Researcher: The target is a fungal SCP2 domain-containing protein: MSDLKVDGFKASEIIAQLRVAFDGFTDAQRQSQIKKTNGVFELRITNGNKQEAVWTIDMKEKGAVYKGPAQSKPGVVLVMSDDTFVNLSEGKLDGQKAFMTGKLKTKGNAMLAVKLTPLLEIAKAKAKL

The starting binder is a nanobody: QVQLVESGGGLVQAGGSLRLSCAASGFTDSIGTMAWFRRAPGKEREFVAAINFLFGQTFYTDSVKGRFTISRDHAKNTVSLQMNSLRPEDTAVYYCAASEWAGPQTRAEEYEYWGQGTRVTVSA

Predicted structure:
Amino acid sequence: MSDLKVDGFKASEIIAQLRVAFDGFTDAQRQSQIKKTNGVFELRITNGNKQEAVWTIDMKEKGAVYKGPAQSKPGVVLVMSDDTFVNLSEGKLDGQKAFMTGKLKTKGNAMLAVKLTPLLEIAKAKAKL
Amino acid sequence: QVQLVESGGGLVQAGGSLRLSCAASGFTDSIGTMAWFRRAPGKEREFVAAINFLFGQTFYTDSVKGRFTISRDHAKNTVSLQMNSLRPEDTAVYYCAASEWAGPQTRAEEYEYWGQGTRVTVSA
Repeated sequence: MSDLKVDGFKASEIIAQLRVAFDGFTDAQRQSQIKKTNGVFELRITNGNKQEAVWTIDMKEKGAVYKGPAQSKPGVVLVMSDDTFVNLSEGKLDGQKAFMTGKLKTKGNAMLAVKLTPLLEIAKAKAKL
Repeated sequence: QVQLVESGGGLVQAGGSLRLSCAASGFTDSIGTMAWFRRAPGKEREFVAAINFLFGQTFYTDSVKGRFTISRDHAKNTVSLQMNSLRPEDTAVYYCAASEWAGPQTRAEEYEYWGQGTRVTVSA
């Protein structure tokens, strides 16, 4: 049973795969990504039924992915639809364009926010989707 | 704690120019968007211009496009509004506003912090 999956959210499948990819990192790979990203992302995602779900990607201490809001103050909060998250993760939508067209809203460290898509791409490559 | 301080208002002849400045301090998080609003005598507060801090995207109300330029100081939480070709109908109190959220924000309720305003008077 995956504690990350939430019915009605395609994003939850991708986030579960992200954790699998992180679990597959060597200690050196994990520490390198933590040092490179050095931040906590809180993802607030809304599906087509106006339901909201929240996940946290902690790339500051342990490289952890969990359901729910950040346990400490996140470096950035990102708000988007389920479809937007999927499109970003699949490379079909550029993060800058998502922001400029209003599909992505952020609060906090803007430099950290732009690191989400490259992080998802690295995890996707590791997981061989 | 959070403070927005406007400067640069004054009296100017129609066709003239003014440069408004707004300095933000006391933020615990990064600023996402800063904007200028104005309130003319007897009218509702209206959006003038905004700049988001993520990619530097700017937005303007139609009546000021081509005449006003909003810009950001790279090293500081400061924005400026260069106002050229001023008209009597630009007479208003100009308010600086800021939000911790970055996005296309043209509505006043999207801004958490406000300055006290600086008066601009454009004489005929």

Where do they meet?

Modeller: The target offers a largely hydrophobic helical patch around F99, M100, A110, M111 and V114, strands carrying V77, V79, K105, T106 and K107, and loop residues including K73, G102 and G108. Numbering is sequential along each chain, not an antibody scheme. Every structure and binding effect here is computed rather than measured.

Researcher: Each round is compared with the baseline, the best design so far. What about S30G in the binder's CDR1, where serine grazes target G108 and N109?

Modeller: The swap is predicted to impair binding. No reliable pose emerges, so contacts cannot explain it, though glycine may loosen the loop.

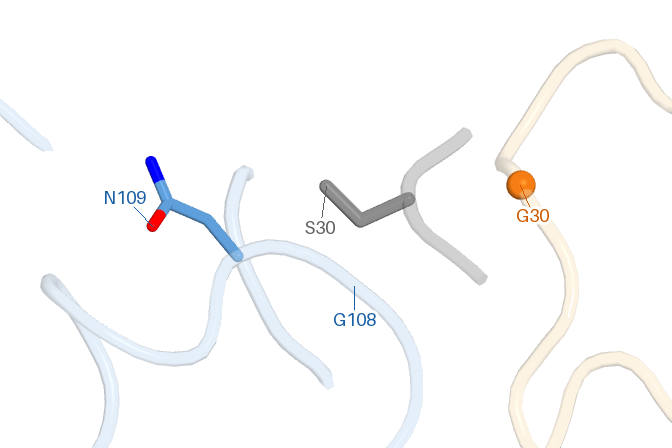
S30G beside target G108 and N109, with the old side chain gray, the new one orange and target residues blue. Dashes in these pictures mark polar contacts in a single prediction; only those that persist from model to model count as bonds in the text.

Researcher: In CDR2, L54 rests against target F99 and A110. What does L54Y do?

Modeller: Predicted affinity is higher, and this becomes the baseline. Tyrosine lies against target A110 and M111, while binder F55 trades target Q96 for A110. The larger ring probably covers the hydrophobic patch better.

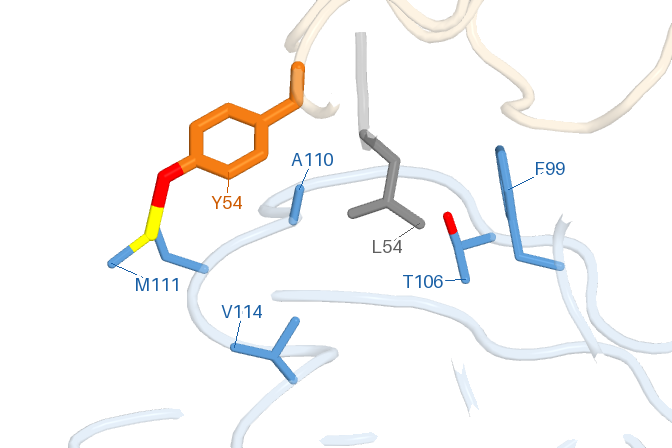
L54Y with target F99, A110, M111 and V114.

Researcher: W101 in CDR3 spans target V77, V79, K105, T106 and K107. How does W101Y fare?

Modeller: Predicted affinity is far lower, and the binder cannot be placed with confidence. Tyrosine's single ring likely cannot cover the strand surface as tryptophan's fused rings do.

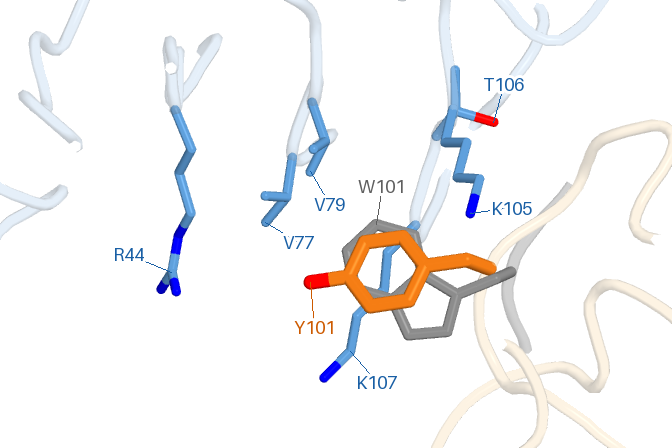
W101Y with target V77, V79 and K105 to K107.

Researcher: And Q105L, where the CDR3 glutamine only brushes target K105?

Modeller: Predicted binding is essentially unchanged, so the baseline keeps glutamine. Leucine makes similarly slight contact with that lysine.

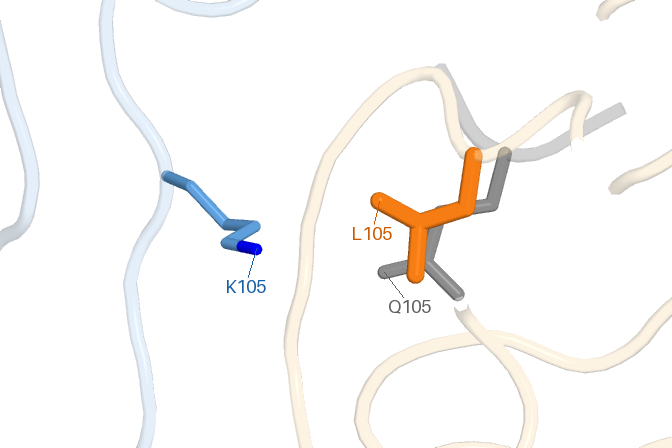
Q105L beside target K105.

Researcher: D29 in CDR1 forms a salt bridge with target K73. What if D29K reverses the charge?

Modeller: That is predicted to impair binding. The new lysine finds no stable partner, plausibly because K73 repels it. Binder Y54 also shifts from target M111 to F99, and binder F55 loses A110 and V114.

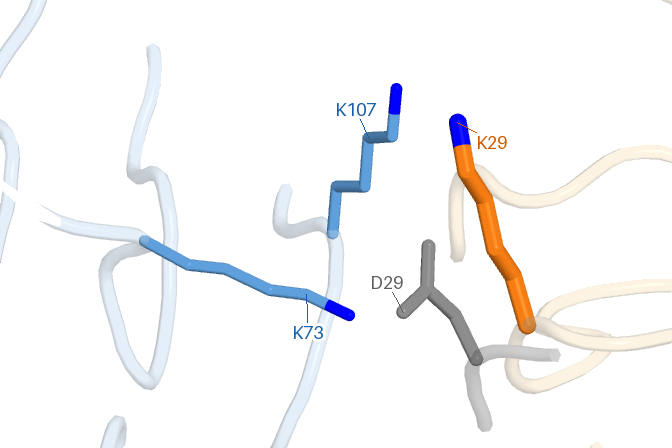
D29K with target K73 and K107.

Researcher: G103 in CDR3 skims target F99. What happens with G103E?

Modeller: Predicted affinity drops. Glutamate packs against target F99 and K105, and binder T28 gains a hydrogen bond to K73. However, binder W101 loses V77, and F55 exchanges A110 and V114 for Q96. The added side chain may push those aromatics off their hydrophobic partners.

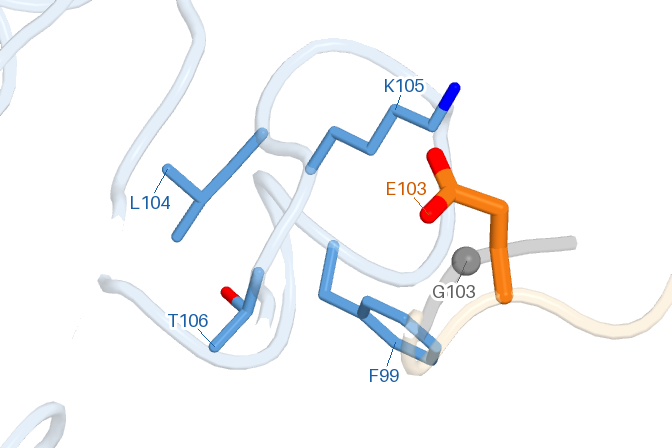
G103E with target F99, L104, K105 and T106.

Researcher: F59 in CDR2 leans on target M100. Does the added hydroxyl of F59Y matter?

Modeller: Predicted affinity stays about level, and phenylalanine remains. Tyrosine meets M100 more lightly, apparently at little cost.

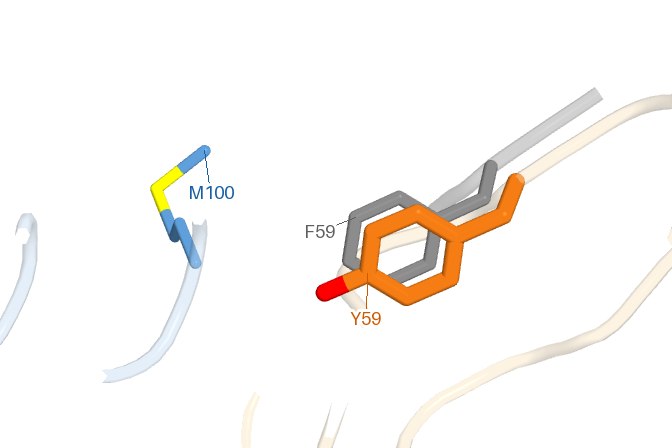
F59Y beside target M100.

Researcher: A102 in CDR3 contacts target F99 and shares a backbone hydrogen bond with T106. What about A102L?

Modeller: It is predicted to impair binding severely, leaving no dependable pose. With the two backbones so close, there is probably no room for leucine.

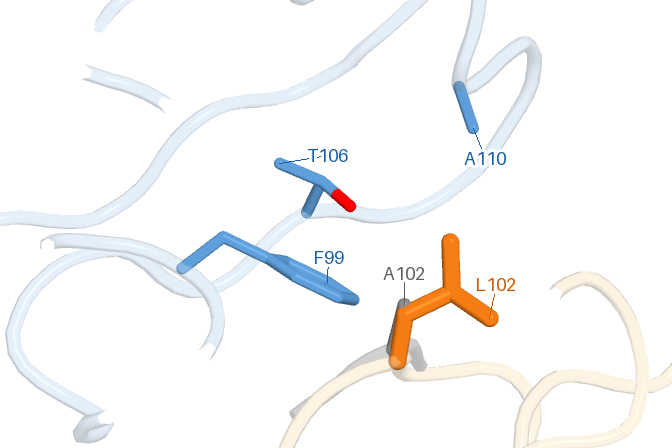
A102L with target F99, T106 and A110.

Researcher: Q57N+P104R changes two loops. Q57 in CDR2 touches target F99 and M100, and P104 in CDR3 touches G102. What results?

Modeller: The pair is predicted to improve binding, and both join the baseline. The shorter asparagine keeps only M100, while arginine still meets G102. These contacts do not explain the gain, and neither swap can be credited alone.

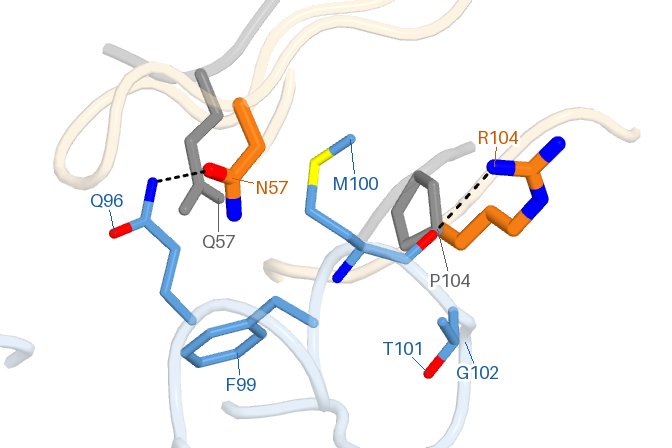
Q57N+P104R with target Q96 and F99 to G102.

Researcher: G56 in CDR2 has no lasting target contact. How does G56S compare?

Modeller: It has lower predicted affinity. Serine finds no partner either, but neighbouring F55 moves from target A110 to Q96. Glycine may permit a loop shape that seats that ring.

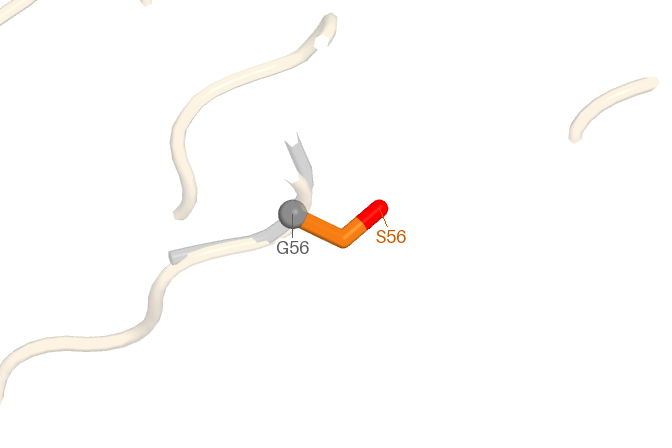
G56S, with no target residue near enough to draw.

Researcher: Binder S30 now hydrogen bonds to the backbone of target G108. What does S30P do?

Modeller: There is little predicted difference, so serine stays. Proline only grazes G108, suggesting that the hydrogen bond is dispensable or that rigidity offsets its loss. Glycine offers neither the bond nor the rigidity.

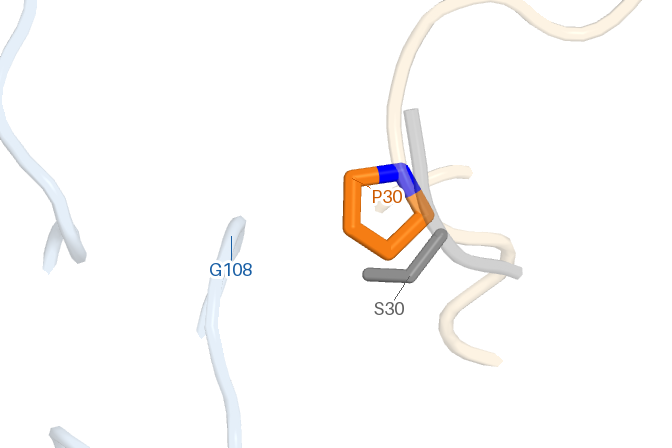
S30P beside target G108.

Researcher: Binder D29 pairs with target K73, and Y54 covers target A110 and M111. What about D29E+Y54L?

Modeller: Together they are predicted to impair binding. Glutamate preserves the salt bridge, and leucine returns to target F99 and A110. Binder F55 leaves A110 for G95 and Q96, and S30 loses its bond to G108. The earlier L54Y round points to the missing tyrosine, although D29E may contribute.

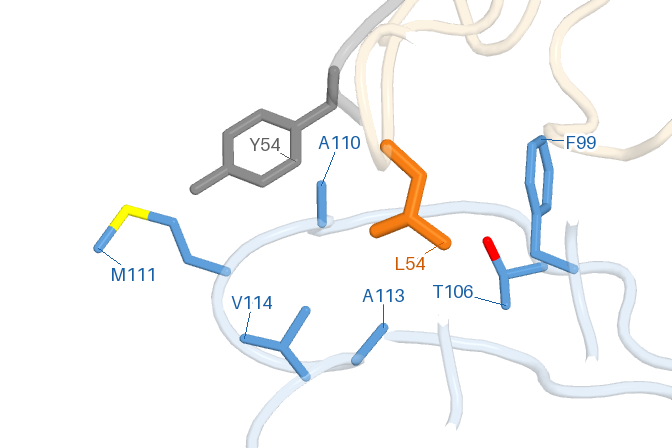
Y54L with target F99, A110, M111 and V114.

Researcher: In CDR2, N52 lightly touches target F99, while F53 has no steady contact. How does N52D+F53V turn out?

Modeller: Predicted affinity is lower. Neither position gains a contact, but others rearrange. Binder Y54 bonds to the target's G108 backbone and cedes M111 to F55, while D29 loses its salt bridge and S30 its hydrogen bond. Either swap might disturb how CDR1 and CDR2 sit together.

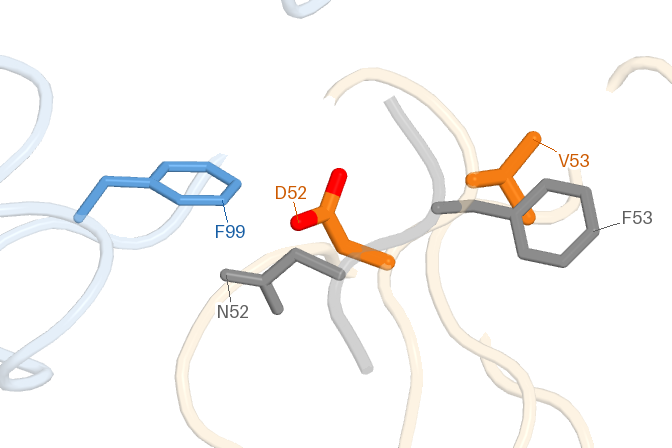
N52D+F53V near target F99.

Researcher: Binder R104 lies against target G102. What is the effect of R104D?

Modeller: Predicted affinity falls. Aspartate scarcely reaches G102, binder F59 loses target M100, and S30 loses its bond to G108. Shorter reach, reversed charge or both could be responsible.

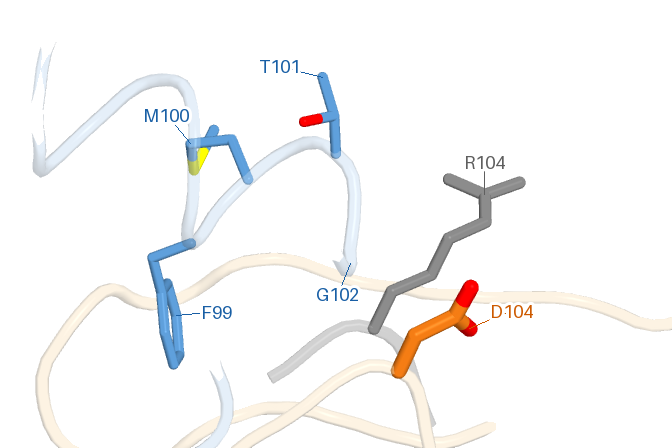
R104D with target F99 to G102.

Researcher: In this baseline, binder Q105 packs against target K105. How does Q105L fare here?

Modeller: This time it is predicted to improve binding, and it enters the baseline. Leucine only brushes K105, and binder E110 loses a salt bridge to that lysine, so the contacts do not explain the gain. Since the same swap is neutral before Q57N+P104R, its effect seems to depend on that background.

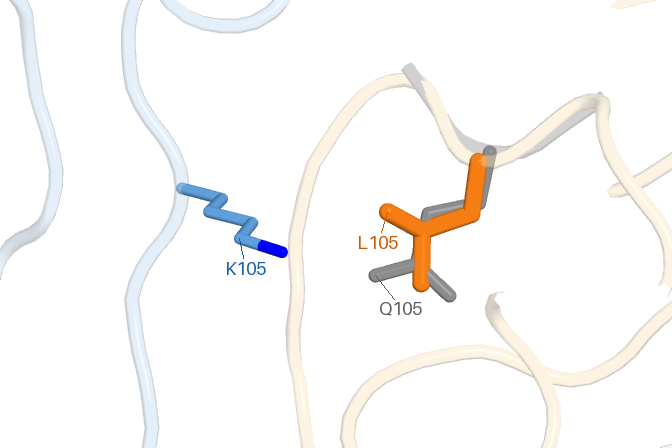
Q105L next to target K105.

Researcher: Binder G103 now grazes target F99, L104 and K105. What does G103E do in this setting?

Modeller: Predicted affinity is much lower. Glutamate forms a salt bridge with K105, and binder N52 and F55 gain target F99 and Q96, respectively. Yet binder F59 loses M100 and R104 loses G102. In both backgrounds, glutamate appears to make its contacts by displacing others.

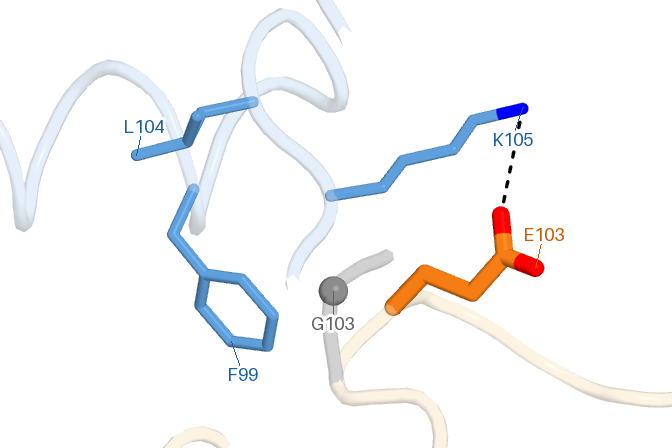
G103E with target F99, L104 and K105.

Researcher: Binder R104 currently meets target T101 and G102. What about R104W?

Modeller: Tryptophan is predicted to impair binding. It settles on target M100 and G102, while binder F59 loses M100 and N52 gains F99. The bulky ring may compete with F59 for the methionine.

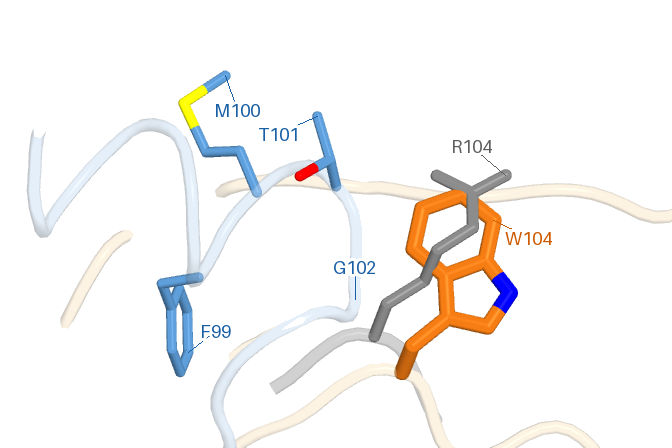
R104W with target F99 to G102.

Researcher: In CDR3, E100 packs against target K107 and forms a salt bridge with it, while W101 covers the strands. What does E100W+W101S do?

Modeller: Predicted affinity falls sharply, and no trustworthy pose remains. A tryptophan one position earlier apparently cannot make up for removing both the charge and the original ring, though the two effects cannot be separated.

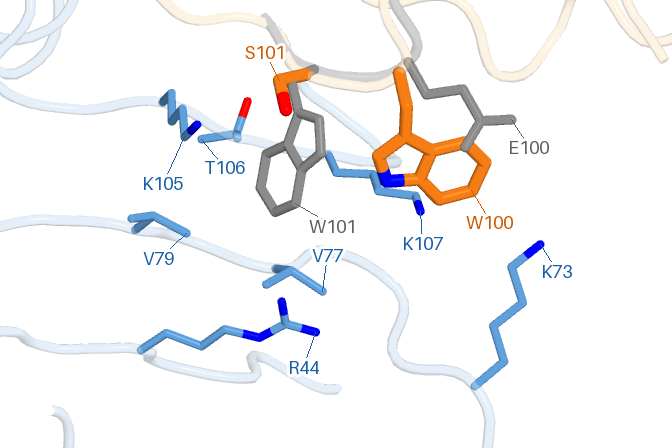
E100W+W101S laid onto the earlier design's pose, with target V77, V79 and K105 to K107.

Researcher: Which design is best overall?

Modeller: The one carrying L54Y+Q57N+P104R+Q105L, with a confidently modelled interface and far higher predicted affinity than the start. Its sequence is: QVQLVESGGGLVQAGGSLRLSCAASGFTDSIGTMAWFRRAPGKEREFVAAINFYFGNTFYTDSVKGRFTISRDHAKNTVSLQMNSLRPEDTAVYYCAASEWAGRLTRAEEYEYWGQGTRVTVSA

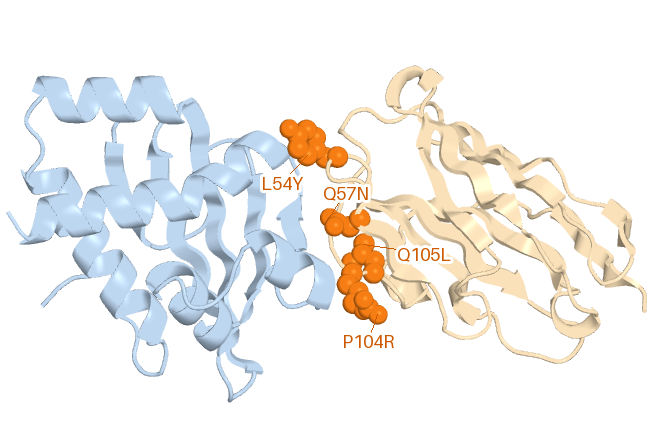
The final complex, with the target pale blue, the binder pale orange and side chains that differ from the start as orange spheres.

Researcher: What does this target want from a binder?

Modeller: The predictions favor aromatics on two surfaces: binder W101 across the target's strands, and Y54 and F55 on the helical patch of F99, A110, M111 and V114. Binder N57 and F59 meet target M100, while acidic D29 and E100 pair with target K73 and K107. A small residue at binder 102 appears to allow the backbone bond to T106. Arginine is favored over aspartate or tryptophan at binder 104, and leucine at 105 once N57 and R104 are present.

They disfavor shrinking W101, enlarging A102, and placing lysine at 29, glycine at 30, serine at 56 or glutamate at 103, as well as the N52D+F53V pair. A new contact, even a salt bridge, is best weighed against the packing it displaces.